Designing a minibinder against a Paenibacillus spore coat protein

Target, spore coat protein from Paenibacillus: MTSNQQLQPLTSKELDYIVDCISNETMLAKHCAATAAASQNPAIQQALLGFVKRHEQHLDMLVNSLQTHSSVAPNQPQ

Starting minibinder: SLLTDIIEILEDIDRELDRYIKEFPGADPKSQKILATKIKRAAYNQIELIKALAEADSDDDDSDEQAEEKKELAKEYIKRLDPIFDFDDDDDD

A model of the two together, with the target as the first chain:
Amino acid sequence: MTSNQQLQPLTSKELDYIVDCISNETMLAKHCAATAAASQNPAIQQALLGFVKRHEQHLDMLVNSLQTHSSVAPNQPQ
Amino acid sequence: SLLTDIIEILEDIDRELDRYIKEFPGADPKSQKILATKIKRAAYNQIELIKALAEADSDDDDSDEQAEEKKELAKEYIKRLDPIFDFDDDDDD
């Protein structure tokens, strides 16, 4: 194991993947919320709002990953 | 039943997406590429299914013909899902 066993600096490619995942989760949360707001069916509302909560949890996890990895960023410019 | 079927598929995709997302931050770069691809495909399918759900969510003012047209459009969205989540092979036909 290297001296930095828990975390590795983010490569530009890894950053791209994390940003892409954040974009997808944001888009999903927005679509679920919008469709829930437009529906008058309680079963649909309940299901979509549950998915919104799940997507928000995923966003928190992804953002935390960015913040944690940014503390070990490489010394050199991108 | 169409609404219930769509919601069940959405729940399946949500569980798959949850698994991929939870695995993603601790994965090595090669695994992150694979997971990011699976997440993107799952997101595409979830968007199409939300469209199908919105169509199948008929208005009380819809005529029988309008309600049937919305059901057929919803089934078309389901047929457009990425092959990983292709549930269009309906044995009811």
């Amino acid at each position: 194991m290297t001296s930095n066993q828990q975390l590795q600096p983010l490569t530009s490619k890894e950053l791209d993947y994390i940003v892409d995942c954040i974009s997808n989760e944001t888009m999903l949360a927005k679509h679920c919320a919008a469709t829930a707001a437009a529906s008058q069916n309680p079963a649909i509302q309940q299901a979509l709002l549950g998915f919104v909560k799940r997507h928000e949890q995923h966003l928190d996890m992804l953002v935390n990953s960015l913040q944690t990895h940014s503390s070990v960023a490489p010394n050199q410019p991108q | 039943s169409l609404l219930t079927d769509i919601i069940e598929i959405l729940e399946d995709i949500d569980r798959e997406l949850d698994r991929y997302i939870k695995e993603f931050p601790g994965a090595d770069p090669k695994s992150q590429k694979i997971l990011a691809t699976k997440i993107k495909r799952a997101a595409y399918n979830q968007i199409e299914l939300i469209k199908a759900l919105a169509e199948a969510d008929s208005d009380d003012d819809d005529s029988d013909e309008q309600a049937e047209e919305k059901k057929e459009l919803a089934k078309e969205y389901i047929k457009r899902l990425d092959p990983i989540f292709d549930f269009d092979d309906d044995d009811d036909d």

Every structure and binding effect described here is a computed prediction, and none has been measured.

1. What does K33I do in the binder's second helix, where Lys33 rests against the target's Tyr17? Result: It comes out far behind the starting design in the prediction and is dropped. Ile33 still touches Tyr17, but the binder's Phe24 loses the target's Cys21 and Leu62. A shorter, branched side chain may unsettle the neighboring packing.

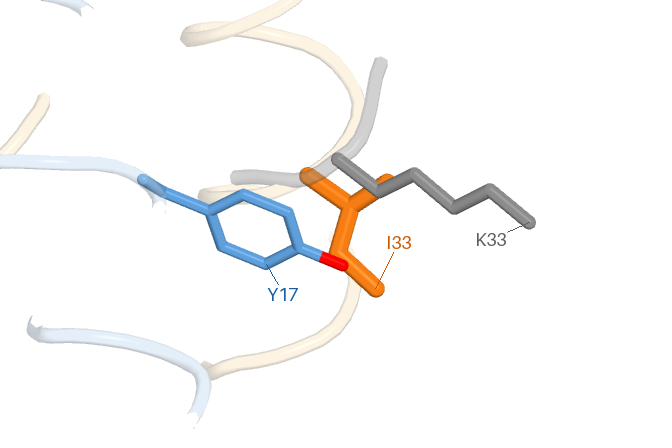
K33I beside the target's Tyr17, with the old side chain in gray, the new one in orange and target residues in blue. Only one of the repeated predictions is pictured each time, with dashes for its possible hydrogen bonds; only those that persist from model to model count as bonds in the text.

2. How do D18E and P29E fare together? In the binder's first helix, Asp18 makes a salt bridge with the target's Arg54 and a hydrogen bond to His58, while Pro29 in the second grazes the target's Glu14 and Tyr17. Result: The pair is predicted to bind worse, so the starting design stays. The binder shifts, Glu29 meets the target's Lys13 and Glu14, and Glu18 merely rests on His58. The polar bonds lost in this pose may be the cost, though neither mutation can be blamed alone.

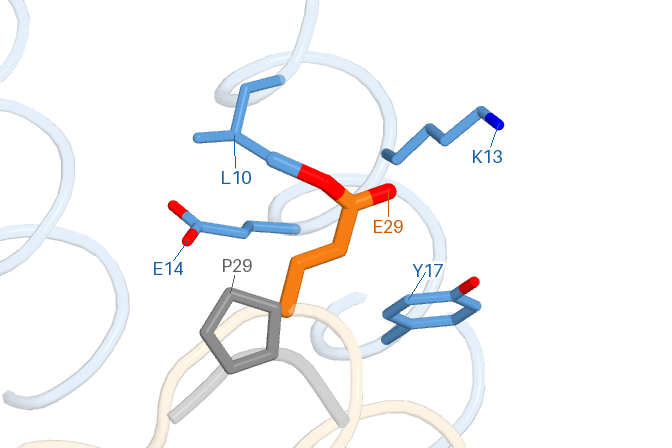
P29E with the target's Leu10, Lys13, Glu14 and Tyr17.

3. What about D14V with A36K? The binder's Asp14, in the first helix, lies against the target's Phe51 and forms a salt bridge with Arg54; Ala36, in the second, touches the target's Tyr17. Result: These mutations are expected to enhance affinity, and both are carried forward in the best design so far. Val14 gives up the bridge but still contacts Phe51 and Arg54, and Lys36 extends over the target's Tyr17, Asp20 and Cys21. Valine plausibly suits the aromatic ring, and lysine the nearby acid, but their contributions are not separated.

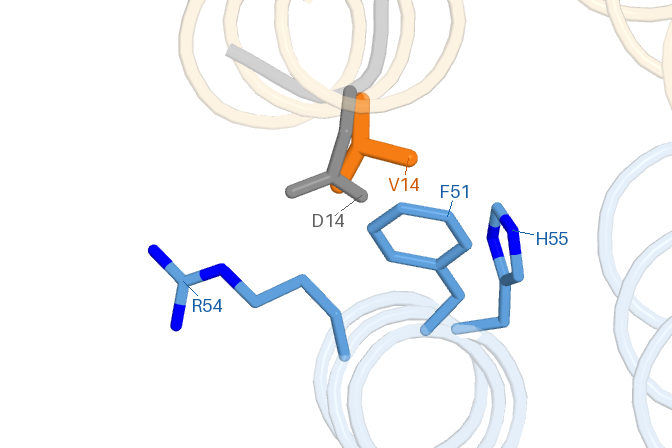
D14V with the target's Phe51, Arg54 and His55.

4. What follows from E11A and I39L, given that the binder's Glu11 leans on the target's Phe51 and its Ile39 on the target's Cys21? Result: The prediction puts this variant far behind the best design so far, and it is set aside. The binder adopts a different pose, with Ala11 making no lasting target contact and Leu39 meeting the target's Leu28. Trimming one side chain and reshaping the other may remove support for the earlier arrangement.

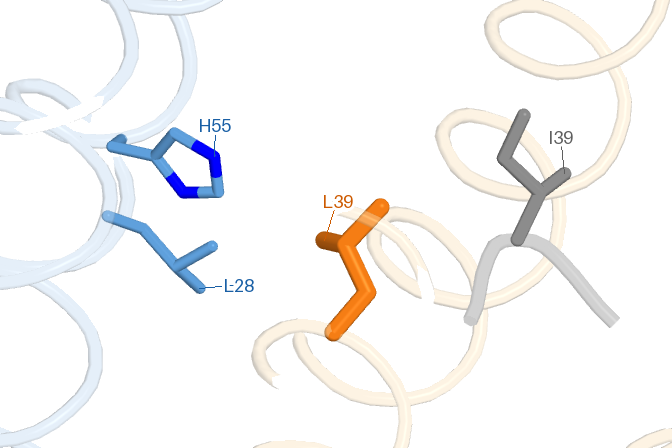
I39L with the target's Leu28 and His55, the old binder overlaid on the new pose.

5. How does the interface respond to D18R and I47Y? The binder's Asp18 bonds with the target's Arg54 and His58, and Ile47, in the second helix, nestles against the target's Met27, Leu28 and His31. Result: A large loss of affinity is expected, and neither mutation is kept. In a shifted pose, Arg18 lies on the target's His58 and Met61, while Tyr47 loses Leu28 and gains a backbone hydrogen bond with His31. Arginine probably repels Arg54, and tyrosine may be too bulky for its site.

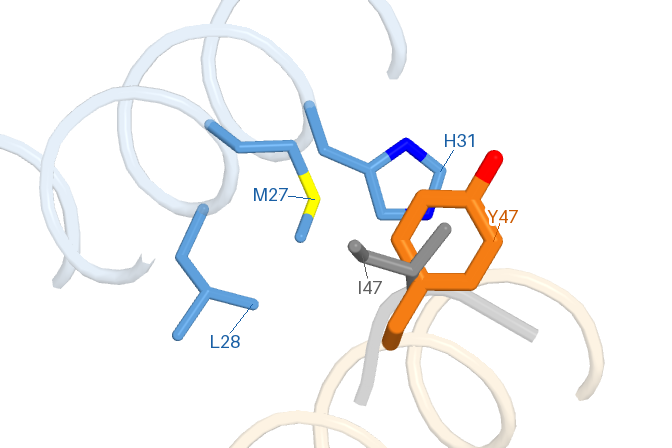
I47Y with the target's Met27, Leu28 and His31.

6. What is the effect of L17S plus A43L? The binder's Leu17 only brushes the target's Glu25, Leu28, His55 and His58, and its Ala43 sits against the target's Asn24 and Leu28. Result: The combination is predicted to be strongly deleterious and is discarded. Ser17 has just a faint contact with His58, Leu43 reaches the target's Cys21, Asn24 and Glu25, and the binder's Ile47 loses the target's Met27 and His31. Leucine may wedge the helices apart, while serine may leave a gap in the hydrophobic packing.

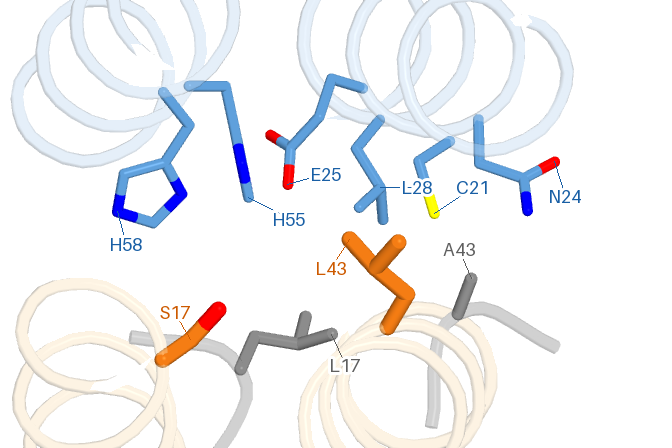
A43L and L17S with the target's Cys21, Asn24, Glu25, Leu28, His55 and His58.

7. Where do L10K and K40N lead, when the binder's Leu10 touches the target's Phe51 and its Lys40 skims the target's Asp20 and Asn24? Result: They are predicted to be neutral, leaving the best design so far unchanged. Lys10 keeps Phe51 and hydrogen-bonds to the target's His55, and Asn40 hydrogen-bonds to Asn24. These gains may be offset as the binder's Lys33 and Ala43 lose the target's Tyr17 and Leu28, respectively.

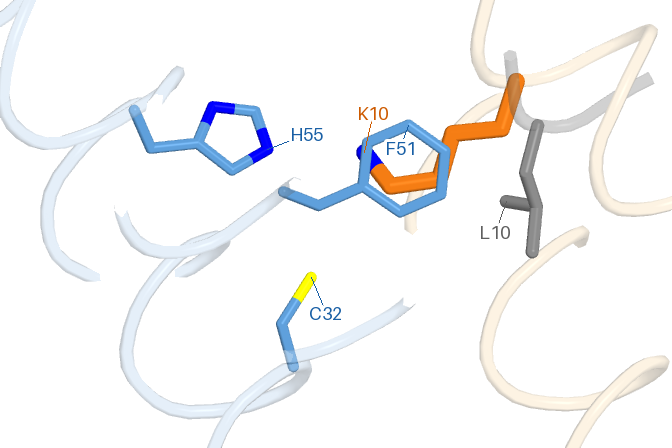
L10K with the target's Cys32, Phe51 and His55.

8. What happens with K40S and D57Y? The binder's Lys40 lies lightly on the target's Asp20 and Asn24, and Asp57, in a binder loop, hydrogen-bonds to the target's Ser39 and touches Ile44. Result: Expected affinity is about the same, and the pair is not adopted. Ser40 hydrogen-bonds to Asn24, while Tyr57 keeps Ile44 but loses the Ser39 bond. The binder's Glu11 gains a salt bridge with the target's Arg54 and its Leu53 leaves the target's Leu48, so gains and losses may cancel.

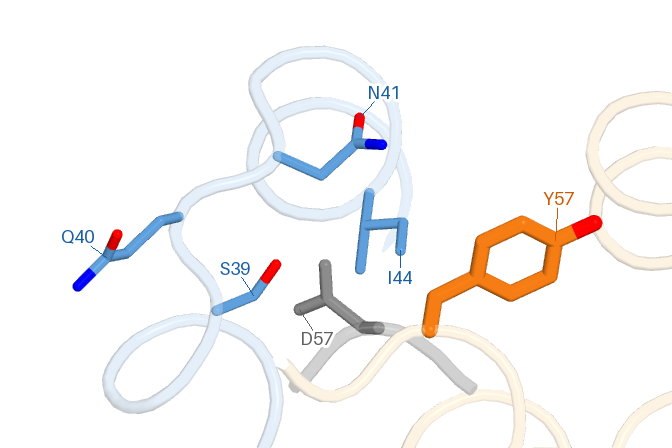
D57Y with the target's Ser39, Gln40, Asn41 and Ile44.

9. What do A43Q and I50R do to the binder's second helix, where Ala43 meets the target's Asn24 and Leu28, and Ile50 the target's Cys32 and Thr35? Result: The variant is predicted to bind much worse and is dropped. It cannot be placed reliably on the target, so its contacts are unknown. Larger polar side chains may not fit this closely packed face, and position 43 has now been enlarged in two unfavorable pairs.

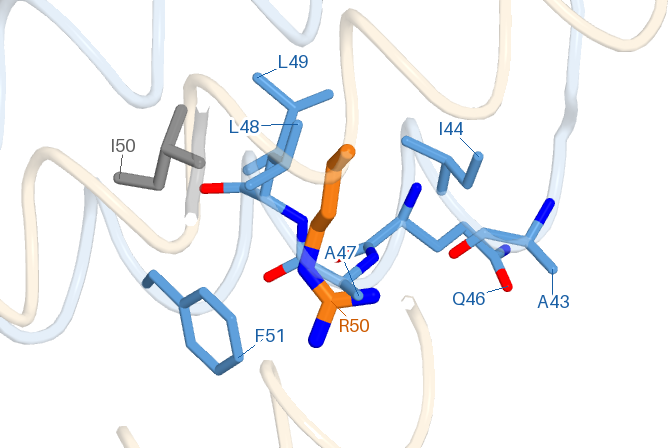
I50R overlaid on the earlier design's pose, with target residues including Ile44, Leu48 and Phe51.

10. What does D57N do alone, removing the charge from the binder loop residue that hydrogen-bonds to the target's Ser39 and touches Ile44? Result: It comes out behind in the prediction, so Asp57 stays. Asn57 preserves both contacts, although the binder's Ala43 loses the target's Asn24. The local contacts do not explain the decline, and the neutral pair containing Tyr57 argues against a strict need for charge.

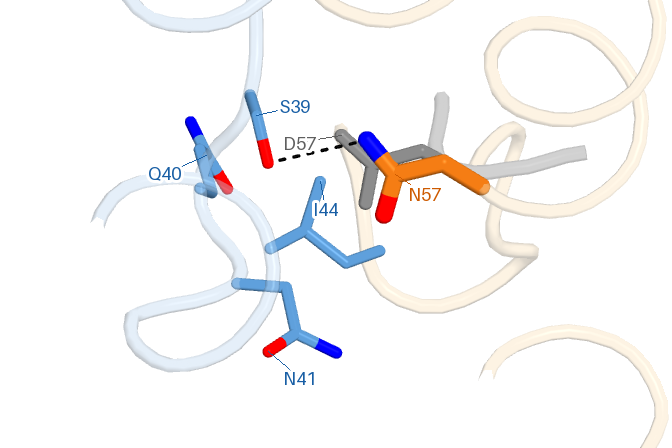
D57N with the target's Ser39, Gln40, Asn41 and Ile44.

11. How do K33R and L53F fare, with the binder's Lys33 on the target's Tyr17 and its Leu53 against the target's Ile44 and Leu48? Result: They are expected to reduce affinity sharply, and neither is retained. No dependable binding arrangement emerges. Phenylalanine may crowd the aliphatic patch, or position 33 may favor lysine's particular shape, as the first trial also suggests.

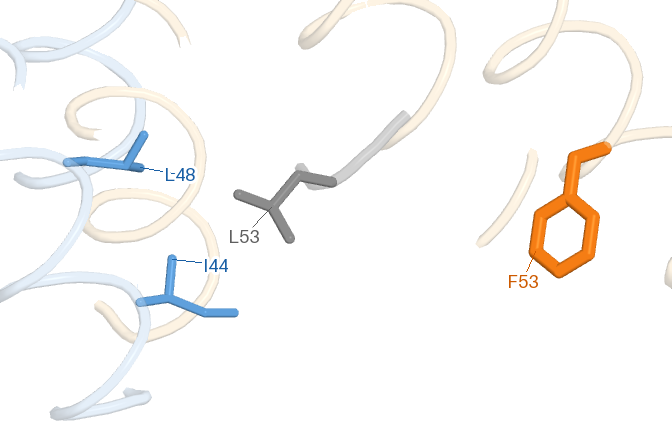
L53F overlaid on the earlier design's pose, with the target's Ile44 and Leu48.

12. What does Q46E do in the binder's second helix, where Gln46 contacts the target's Leu28 and hydrogen-bonds to His55? Result: This single mutation is predicted to be beneficial and joins the best design so far. Glu46 has the same partners, so the contacts alone do not explain the gain. A carboxylate may accept a stronger hydrogen bond from histidine than an amide does, especially if the ring is protonated.

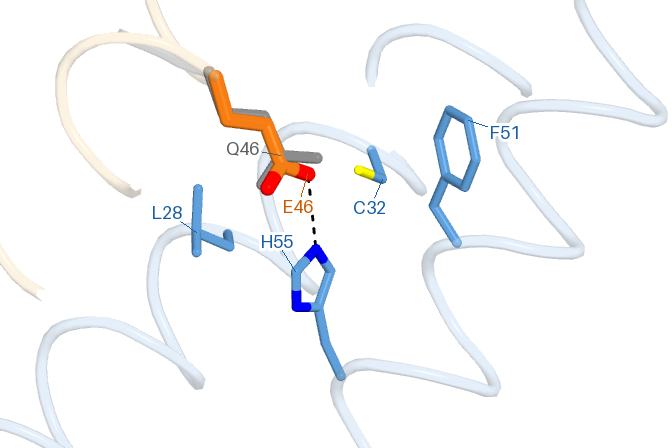
Q46E with the target's Leu28, Cys32, Phe51 and His55.

13. What comes of L3S with F24W, at opposite ends of the binder's first helix? Leu3 touches the target's Ile44, and Phe24 sits among the target's Tyr17, Ile18, Cys21 and Leu62. Result: The variant comes out about level in the prediction and is not taken up. Ser3 only grazes Ile44, Trp24 keeps the same partners except Leu62, and the binder's Lys36 loses a salt bridge with the target's Asp20. The larger ring may make up for these losses, or they may matter little.

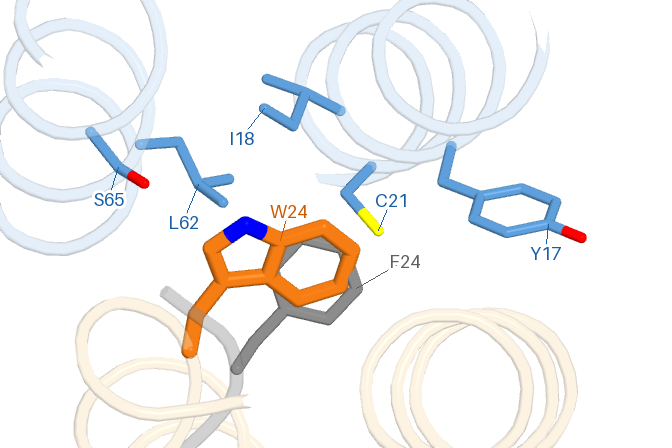
F24W with the target's Tyr17, Ile18, Cys21, Leu62 and Ser65.

14. What about P25V and P29E, near the turn between the binder's first two helices? Pro25 touches the target's Ser65, and Pro29 the target's Glu14. Result: The pair is predicted to bind better, and both mutations enter the best design so far. Val25 spreads over the target's Met61, Leu62 and Ser65. Glu29 hydrogen-bonds to the target's Thr11 and contacts Lys13 and Glu14, despite sharing the latter's charge. Added hydrophobic contact and the new bond may both help, but P29E was also in an unfavorable pair in trial 2, so its own worth is uncertain.

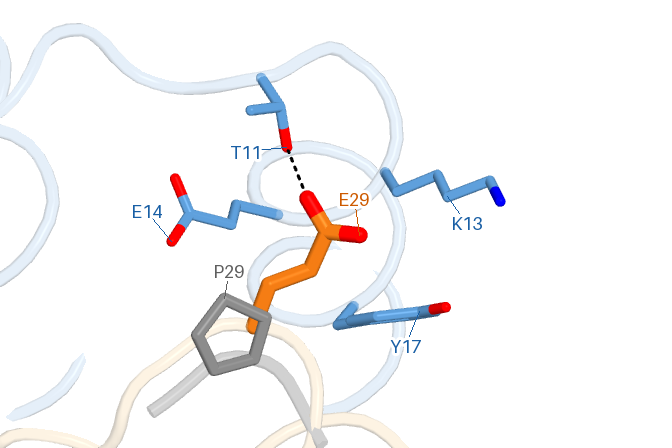
P29E with the target's Thr11, Lys13, Glu14 and Tyr17.

15. What do D18E and I50L change? The binder's Asp18 bonds with the target's Arg54 and His58, and its Ile50 rests on the target's Thr35. Result: The predicted effect is neutral, and neither is kept. Glu18 retains the Arg54 salt bridge this time and touches His58 without a hydrogen bond. Leu50 trades Thr35 for the target's His31 and Cys32. Preserving charge and hydrophobic character probably makes these swaps tolerable.

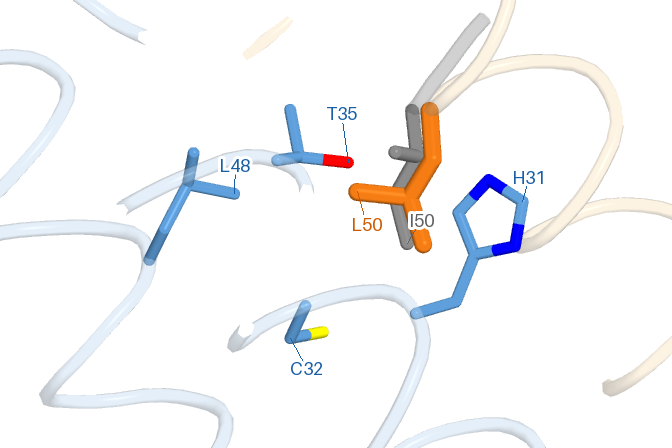
I50L with the target's His31, Cys32, Thr35 and Leu48.

16. How does D18E fare alongside Q32M? The binder's Asp18 again engages the target's Arg54 and His58, while Gln32, in the second helix, brushes the target's Glu14 and Tyr17. Result: Affinity is expected to stay much the same, so the best design so far stands. Glu18 keeps the salt bridge but not the hydrogen bond, and Met32 settles more closely on Glu14 and Tyr17. That extra packing may add little, or may balance the lost bond.

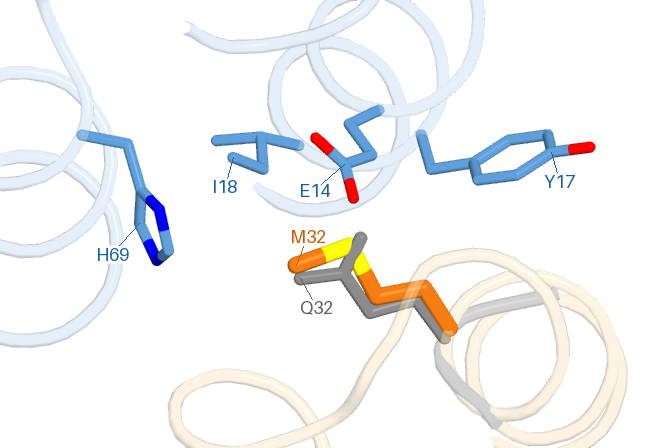
Q32M with the target's Glu14, Tyr17, Ile18 and His69.

The overall best design comes from trial 14 and carries D14V, P25V, P29E, A36K and Q46E. It is predicted to bind far better than the starting design, with a confidently modelled interface.

Final minibinder: SLLTDIIEILEDIVRELDRYIKEFVGADEKSQKILKTKIKRAAYNEIELIKALAEADSDDDDSDEQAEEKKELAKEYIKRLDPIFDFDDDDDD

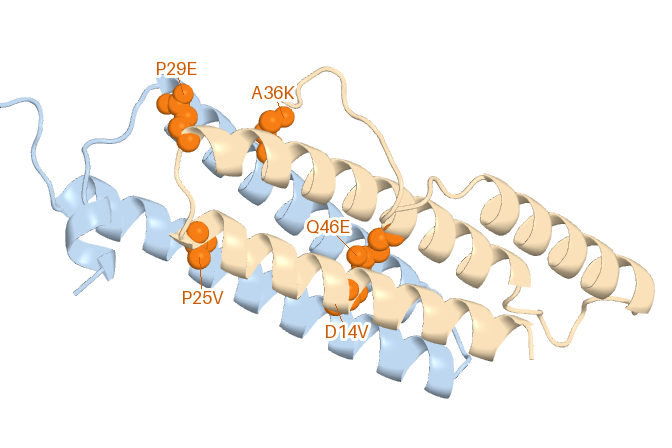
The whole final complex, with the target in pale blue, the binder in pale orange and side chains that differ from the start as orange spheres.

What does this target want from a binder? The predictions favor two helices with well-fitted hydrophobic side chains. On the binder's first helix, Leu10 and Val14 cover the target's Phe51, while Ile21, an aromatic residue at 24 and Val25 cover the patch spanning the target's Cys21, Met61 and Leu62. On the second, Ile39, a small Ala43, Ile47, isoleucine or leucine at 50, and Leu53 follow the target from Cys21 past Leu28 and Thr35 to Ile44 and Leu48.

The favored polar contacts are an acid at binder position 18 for the target's Arg54, Glu46 for the target's His55, and Asp57 for the target's Ser39. The binder's Lys33 and Lys36 lie along the target's Tyr17, with Lys36 and Lys40 pairing with the target's Asp20. Glu46 is the only gain traced to a single mutation.

The predictions argue against isoleucine at binder position 33 and asparagine at 57. With less certainty, since they were tried in pairs, they also disfavor arginine at 18, 33 or 50, larger residues at 43, aromatic rings at 47 or 53, leucine at 39, and shrinking Glu11 or Leu17.